# Reshaping a nanobody interface against an HMA domain-containing protein

The target was an HMA domain-containing protein from unclassified Verrucomicrobiae, or possibly one domain of it: MKAIRLLSLVLTSALSLASLRADEAVAYQVKVPEMKCANCAWSIGEELKKVEHVTEVFVDPKTKVAIFSVDTAEGADEKAVLAAVKEAGYEGSGYAKLKTSFAEAKAALSKS

The starting binder was a nanobody of 112 residues: EVQLVESGGGLVQAGGSLRLSCVASGITIEDDLMAWYRQPPGNERDWVATIYDGATFYADSVKGRFTVSRDNAKNTLYLQMNSLEPEDTATYYCWDLNDDIWGQGTLVTVSS

Computed backbone of the complex, before any changes:
Amino acid sequence: MKAIRLLSLVLTSALSLASLRADEAVAYQVKVPEMKCANCAWSIGEELKKVEHVTEVFVDPKTKVAIFSVDTAEGADEKAVLAAVKEAGYEGSGYAKLKTSFAEAKAALSKS
Amino acid sequence: EVQLVESGGGLVQAGGSLRLSCVASGITIEDDLMAWYRQPPGNERDWVATIYDGATFYADSVKGRFTVSRDNAKNTLYLQMNSLEPEDTATYYCWDLNDDIWGQGTLVTVSS
């Protein structure tokens, strides 16, 4: 009985930690005001994924912003991020760490 | 206690105008990506307009009729809505990307 309760607590804690970590991965933004279409958004996303430490990317052609998550506390190198946007054919600006999570920002941006 | 509060909604005849306000408290919105969304009755929330760094962007359905603006001294976002159509009937929400904060919405009803 005691071993079963300990295993249940560990499993519950593991699920809670996984949920918290997914929800707490902070978003970074880069603004791309010249982005006009879905193909443009896809191209920007593909170049951003190549940047060291960038993990998940969402590029929104409506609001003209790209957001991404990172695997380090320091974030991604700003010059590398802006170079990736330029490699896709656009000018990026307004690189910043957001207070919100990547999951929350993506959910909000995904509203049609 | 971060809060966005929309106001200025109401009943208006087609062809009329309304100005919506979104007053922010607990944050300074000056440099944030801010947006207006709307939720027509029985439908999902749709993007309307975005403002950042002096640039503005609009959904095709409102372009030329709606103008988003910001008064930094009043910490207030505006949506000027002209030439209103019955299809513009919705609850209008303002949104701040950095904090992922929504207002409670203001209802706009456009009658024929």
């Amino acid at each position: 009985m005691k071993a079963i309760r300990l295993l249940s607590l560990v499993l519950t804690s593991a699920l809670s930690l996984a949920s918290l970590r997914a929800d707490e991965a902070v978003a970074y933004q880069v603004k791309v005001p010249e982005m006009k279409c879905a193909n443009c958004a896809w191209s920007i996303g593909e170049e951003l994924k190549k940047v060291e430490h960038v993990t998940e990317v969402f590029v929104d052609p409506k609001t003209k912003v790209a957001i991404f998550s990172v695997d380090t506390a320091e974030g991604a190198d700003e010059k590398a991020v802006l170079a990736a946007v330029k490699e896709a054919g656009y000018e990026g600006s307004g690189y910043a760490k957001l207070k919100t999570s990547f999951a929350e920002a993506k959910a909000a941006l995904s509203k049609s | 206690e971060v809060q966005l509060v929309e106001s200025g909604g109401g009943l208006v005849q087609a062809g009329g105008s309304l100005r919506l306000s979104c007053v922010a408290s607990g944050i300074t919105i000056e440099d944030d990506l801010m947006a207006w969304y709307r939720q027509p009755p029985g439908n999902e929330r749709d993007w309307v307009a975005t403002i950042y760094d002096g640039a503005t962007f609009y959904a095709d359905s409102v372009k030329g009729r709606f103008t988003v603006s910001r008064d930094n001294a009043k910490n207030t976002l505006y949506l000027q809505m002209n030439s209103l159509e019955p299809e513009d009937t919705a609850t209008y929400y303002c949104w701040d990307l950095n904090d992922d904060i929504w207002g409670q919405g203001t209802l706009v009803t456009v009658s024929s």

The site was rich in lysine. Target strands contributed Lys31, Lys64 and Val65, loops contributed Lys62, Thr63, Leu98, Lys99, Thr100 and Lys111, and a helix presented Glu104, Ala108 and Leu109. Residues are numbered sequentially along each chain, not by an antibody scheme. All structures and changes in binding were computed, not measured.

## 1. L33V + L97A + D100Y

After L33V + L97A + D100Y, the binder was predicted to hold the target far more loosely than the starting design did. Binder Leu33 and Leu97 had both rested against target Val65, while binder Asp100 lay near target Glu104. Shortening both leucines may have stripped away hydrophobic contact, but the mutant could not be placed reliably.

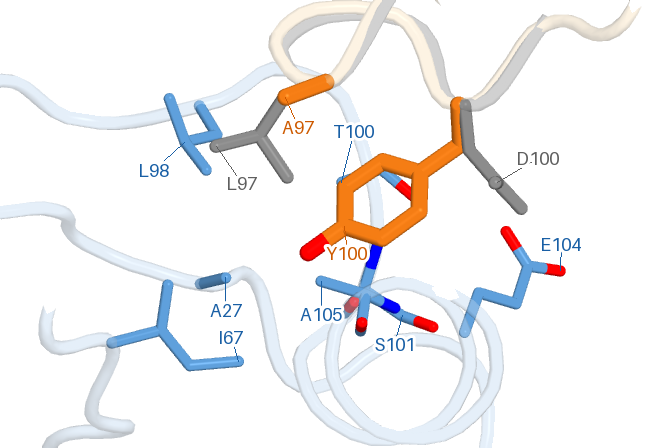
D100Y and L97A are overlaid on the earlier pose near target Leu98 and Glu104, with old side chains gray, new ones orange and target residues blue. Here and below, any dashes link polar atoms that lie close in one sampled model; the text counts only contacts that most of the models share.

## 2. T28D + N98V

T28D + N98V was predicted to be highly detrimental to binding, relative to the starting design. Binder Thr28 had no lasting contact, whereas Asn98 in CDR3 had formed backbone hydrogen bonds with target Lys99 and Thr100. Position 98 was therefore the likelier cause, although no dependable complex emerged to show it.

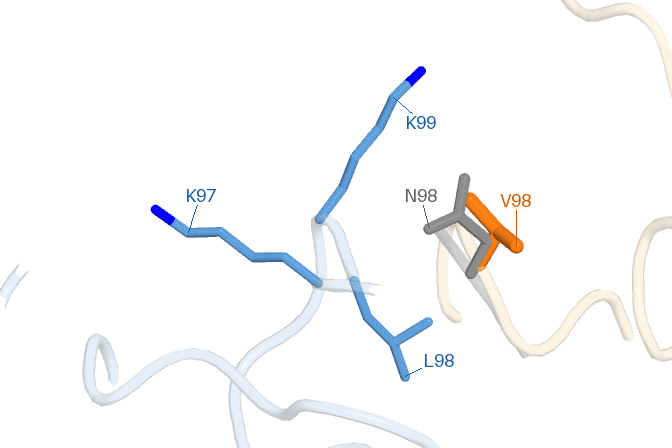
N98V is overlaid on the earlier pose beside target Lys97, Leu98 and Lys99.

## 3. L33W + Y52W + N98D

With L33W + Y52W + N98D, the binder's modelled hold loosened sharply, and its position became uncertain. Binder Leu33 had touched target Val65, Tyr52 had lain against target Lys31 and Pro33, and Asn98 had paired with the target backbone. The tryptophans may have been too bulky, or the new carboxylate poorly accommodated.

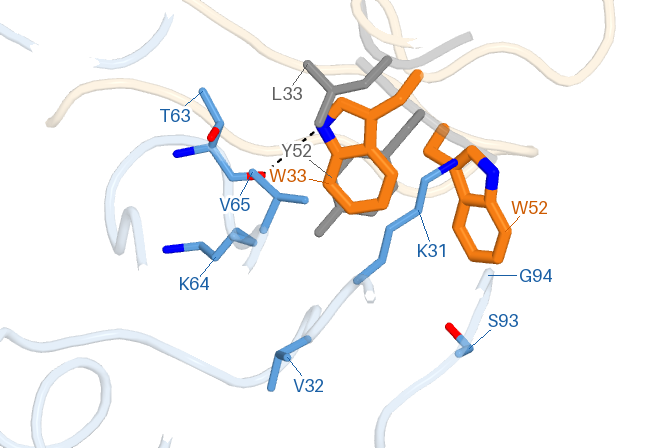
Y52W and L33W are shown with target Lys31, Lys64 and Val65.

## 4. N98Q + D100Y

After N98Q + D100Y, the binder was expected to grip the target more tightly than the starting design did. Binder Tyr100 still packed against target Thr100 and now hydrogen-bonded to target Glu104, plausibly replacing a repulsion between acids with an attraction. Binder Gln98 reached target Ala96 and kept the backbone bond to Lys99, though not the one to Thr100. Both mutations were carried forward, their separate contributions unresolved.

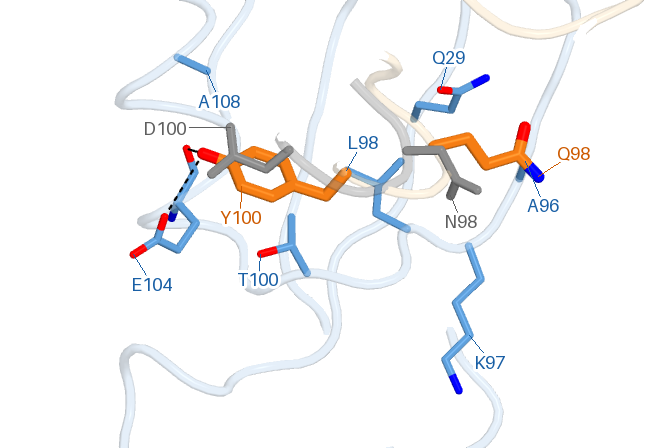
N98Q and D100Y are shown with target Ala96, Leu98, Thr100 and Glu104.

## 5. F57L + L97K + D99G

Relative to the best design so far, F57L + L97K + D99G was predicted to harm binding severely. Binder Phe57 had lain against target Thr63 and Lys64, Leu97 had met target Leu98, and Asp99 had formed a salt bridge with target Lys99. No reliable placement was found, but trading a leucine for lysine and removing an acid would seem ill suited to this lysine-rich site.

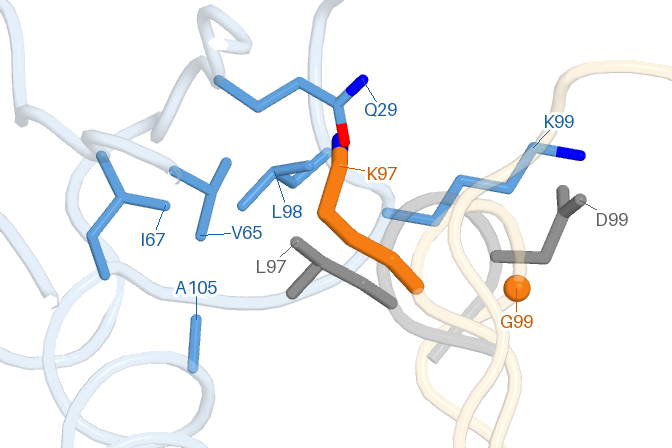
L97K and D99G are overlaid on the earlier pose near target Val65, Leu98 and Lys99.

## 6. D31R + Y100M

With D31R + Y100M, the computed hold weakened greatly, leaving no well-defined complex. The backbone of binder Asp31 had hydrogen-bonded to target Lys31, so arginine there may have brought like charges together. Methionine also lacked the hydroxyl that binder Tyr100 could offer target Glu104.

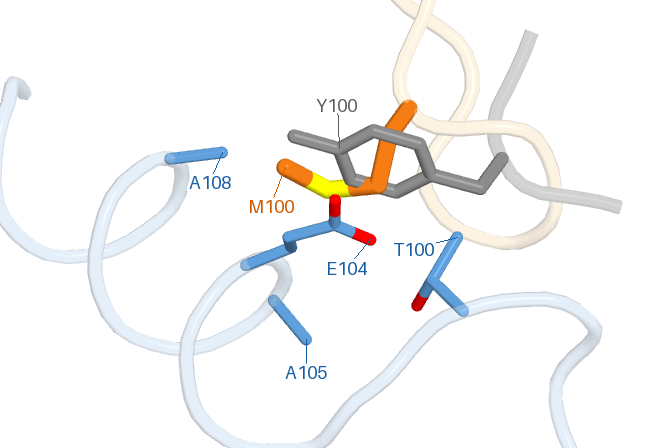
Y100M is shown with target Thr100, Glu104 and Ala108.

## 7. L33Q + Y52N + F57Y

After L33Q + Y52N + F57Y, the binder was predicted to hold on far more loosely than the best design so far. Binder Leu33 had covered target Val65, while the CDR2 rings of Tyr52 and Phe57 had lain along target Lys31, Pro33, Thr63 and Lys64. Polar glutamine may have been a poor partner for valine, but the modelled complex was too uncertain to identify a cause.

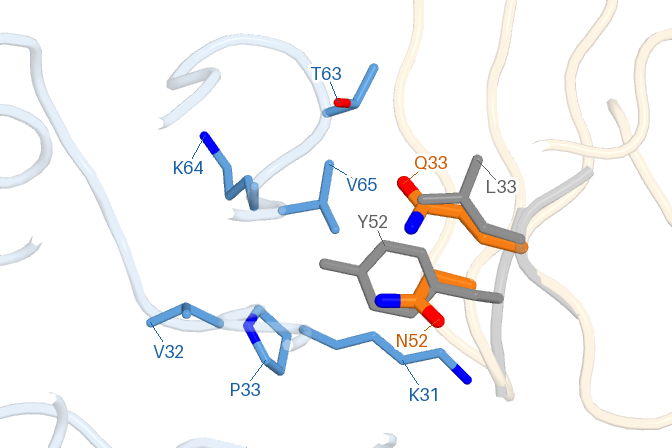
Y52N and L33Q are overlaid on the earlier pose near target Lys31, Pro33 and Val65.

## 8. L33T + D99E

L33T + D99E was computed to be strongly detrimental to binding. Binder Glu99 preserved the salt bridge with target Lys99, whereas binder Thr33 exchanged leucine's packing against target Val65 for a hydrogen bond to Gln29. The lost nonpolar contact was the more plausible cause, even though binder Tyr52 now reached Val65.

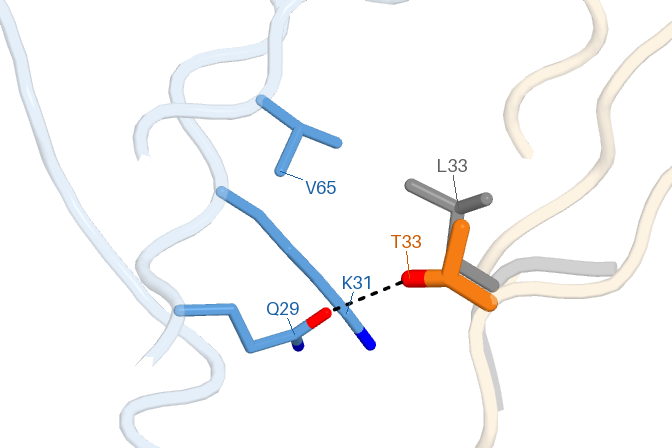
L33T is shown with target Gln29, Lys31 and Val65.

## 9. T50S + D99Q

With T50S + D99Q, the predicted hold loosened greatly, and no trustworthy arrangement remained. Binder Thr50 had touched target Thr63, and binder Asp99 had paired with target Lys99. Removing a methyl group and a negative charge may have weakened either contact.

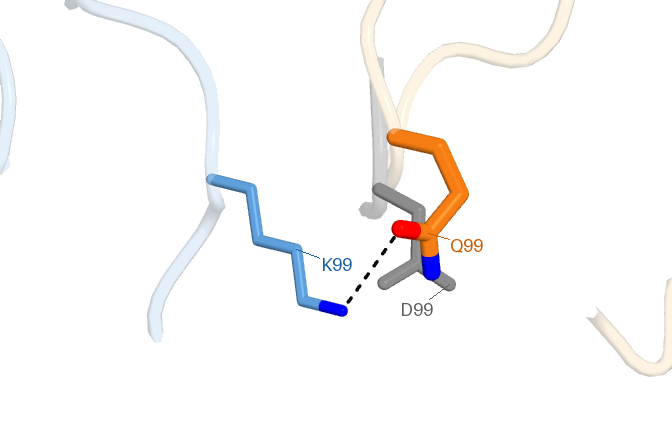
D99Q is shown with target Lys99.

## 10. T50S + W95F + Y100E

After T50S + W95F + Y100E, the binder was expected to hold on much more weakly than the best design so far, and it could not be positioned with confidence. Besides trimming binder Thr50, the mutations shrank the ring that Trp95 had laid against target Ala108 and Leu109. They also returned an acid to the position facing target Glu104, possibly renewing the repulsion.

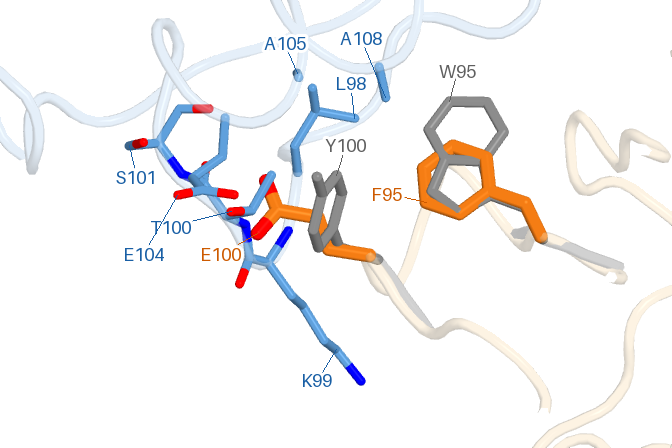
Y100E and W95F are overlaid on the earlier pose near target Thr100, Glu104 and Ala108.

## 11. Y52N + F57N

Y52N + F57N was predicted to benefit binding relative to the best design so far. Binder Asn52 let go of target Pro33 but kept the contact with Lys31 and the hydrogen bonds to the backbone of Thr63 and Lys64. Binder Asn57 traded ring packing for a hydrogen bond to the backbone of target Lys62, while binder Ala55 settled against target Pro33 and Lys64.

Smaller polar side chains may have let CDR2 fit more closely, and the result suggested that Y52N alone did not explain mutant 7. Both mutations were retained.

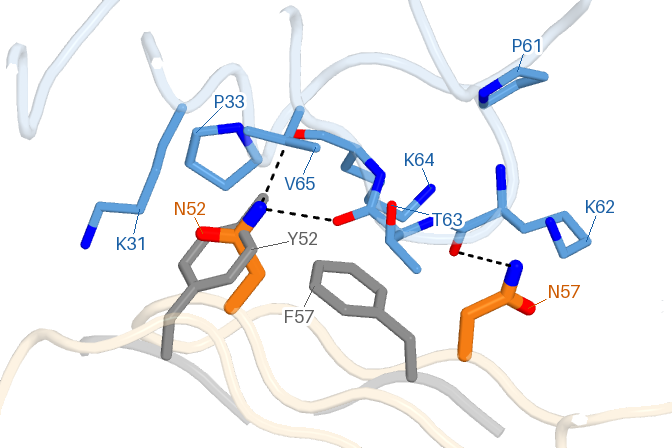
Y52N and F57N are shown with target Lys31, Lys62, Thr63 and Lys64.

## 12. T28D + Q98V

With T28D + Q98V, the modelled hold loosened relative to mutant 11. Binder residue 28 still made no steady contact. Binder Val98 kept glutamine's contact with target Ala96 and its backbone bond to Lys99, and also touched target Gln29. These contacts did not explain the loss.

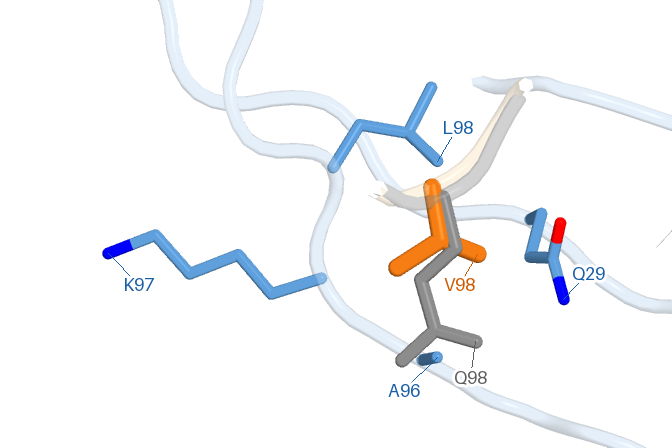
Q98V is shown with target Gln29, Ala96 and Leu98.

## 13. N57T + Y100D

After N57T + Y100D, the binder was predicted to hold the target far more loosely than the best design so far. Binder Thr57 lay against target Lys62 and Thr63 without asparagine's hydrogen bond, and binder Asp100 sat close to target Glu104. The binder shifted, and its Leu33 lost contact with target Thr63 and Val65. Repulsion between the acids may have contributed.

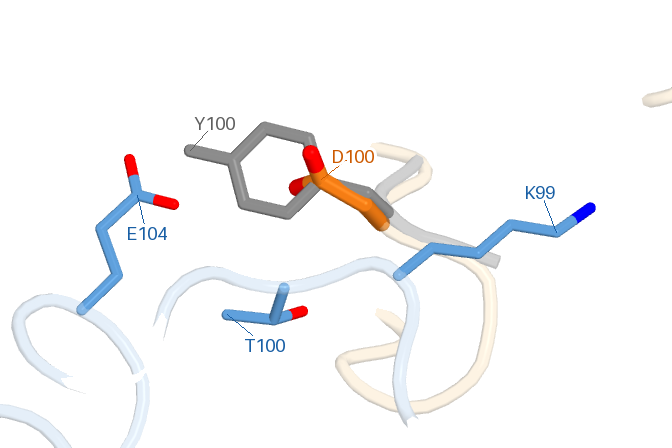
Y100D is shown near target Lys99, Thr100 and Glu104, with the old binder overlaid on the new pose.

## 14. N52Y + T56E

N52Y + T56E was expected to be very detrimental to binding. Binder residue 56 had no stable contact before or after. Binder Tyr52 regained target Pro33 but lacked the bond to the Thr63 backbone, and binder Ala55 lost its contacts with target Pro33 and Lys64. The ring may have undone the closer fit of CDR2, though an effect of Glu56 could not be excluded.

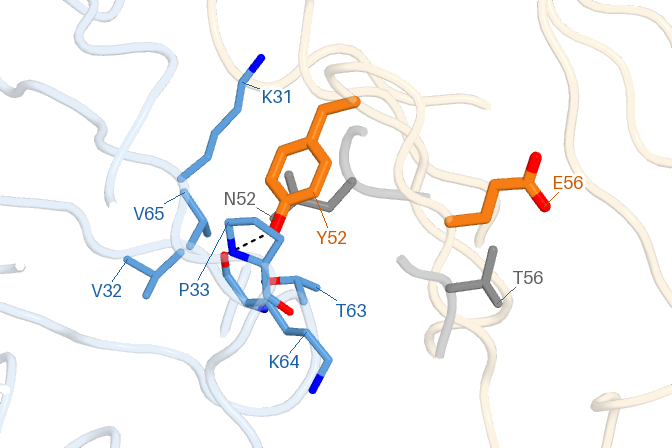
N52Y and T56E are shown with target Lys31, Pro33, Thr63 and Lys64.

## 15. T50S + N57Q + Y100S

With T50S + N57Q + Y100S, the binder's predicted hold tightened. Binder Ser50 only grazed target Thr63, and binder Gln57 exchanged the hydrogen bond to target Lys62 for packing against Lys64. Binder Ser100 gave up target Ala108 but hydrogen-bonded to target Thr100 and still touched Glu104.

Elsewhere, binder Asn52 bonded to target Lys31 in place of Thr63, and binder Gln98 gained a backbone bond to target Thr100. The rearranged hydrogen bonds may have outweighed the lost contacts. All three mutations were carried forward.

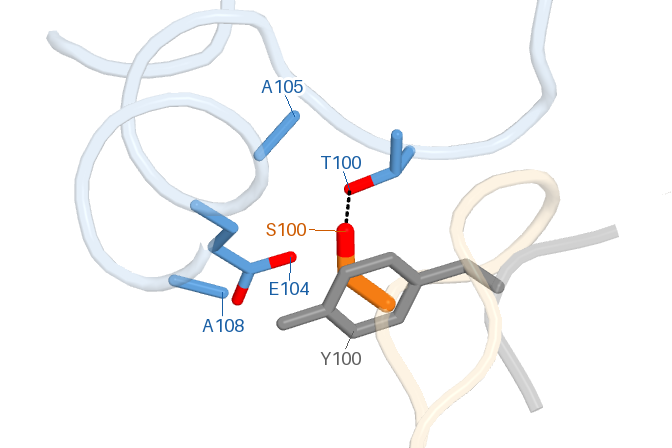
Y100S is shown with target Thr100, Glu104 and Ala108.

## 16. D31W + W95F + L97Y

After D31W + W95F + L97Y, the computed hold was far looser than that of the best design so far, with no convincing placement. Binder Asp31 had only brushed target Lys31, but Trp95 had covered target Ala108 and Leu109, and Leu97 had met target Val65 and Leu98. Resizing both CDR3 side chains may have spoiled this hydrophobic fit.

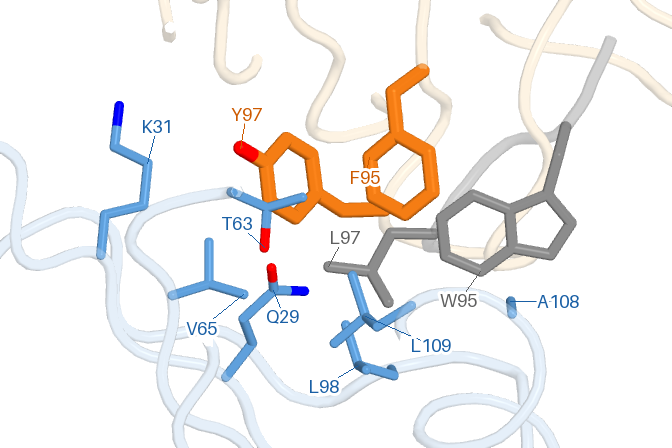
L97Y and W95F are shown with target Val65, Leu98, Ala108 and Leu109.

## 17. S50T + Q98D

Relative to the best design so far, S50T + Q98D was predicted to impair binding greatly. Binder Thr50 regained its packing against target Thr63, but binder Asp98 kept the backbone bond to target Lys99 without the one to Thr100. Binder Leu97 also slipped off target Val65. Aspartate may have unsettled CDR3, despite a restored salt bridge between binder Asp99 and target Lys99.

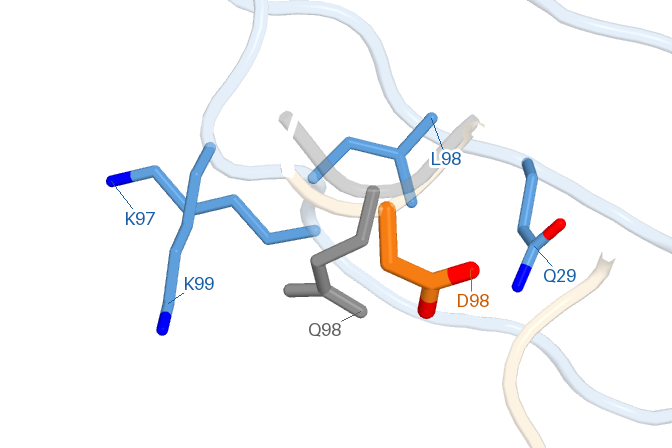
Q98D is shown with target Lys97, Leu98 and Lys99.

## The resulting design and the target's preferences

Mutant 15 was the best design overall and was predicted to bind far better than the start. It carried T50S + Y52N + F57Q + N98Q + D100S.

Its sequence was: EVQLVESGGGLVQAGGSLRLSCVASGITIEDDLMAWYRQPPGNERDWVASINDGATQYADSVKGRFTVSRDNAKNTLYLQMNSLEPEDTATYYCWDLQDSIWGQGTLVTVSS

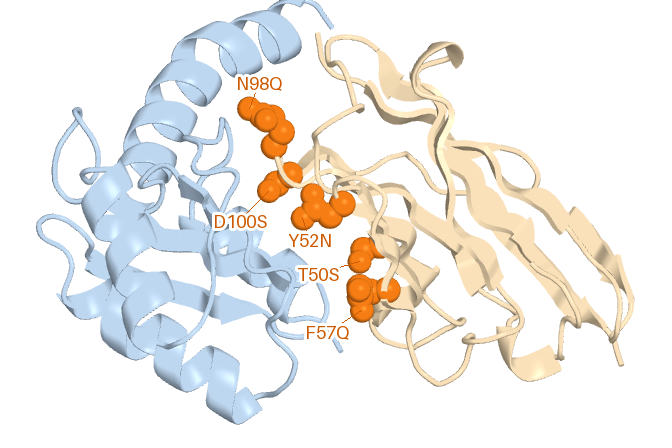
The whole final complex is shown with the target pale blue, the binder pale orange and the side chains that differ from the start as orange spheres.

The predictions favored keeping the binder's hydrophobic center: Leu33 on target Val65, Leu97 on target Val65 and Leu98, and Trp95 on target Ala108 and Leu109. Every mutant that altered one of these fared far worse, although each also carried other mutations. The binder's framework residues Tyr37, Arg45, Trp47 and Trp102 extended the interface to target Lys62, Ala108, Lys111 and Ser112, and were never varied.

Around that center, the predictions favored neutral polar side chains on the binder: asparagine at 52, asparagine or glutamine at 57, glutamine at 98, where the two backbones paired, and serine or tyrosine at 100. Serine at 50 appeared in both better and worse mutants. Binder Asp53 and Asp99 remained opposite target Lys31 and Lys99.

Because no mutation was tested alone, these preferences are inferences. On that basis, the predictions favored keeping acids that face target lysines, and avoiding new positive charges, aspartate at binder position 98, and any acid at binder position 100, beside target Glu104.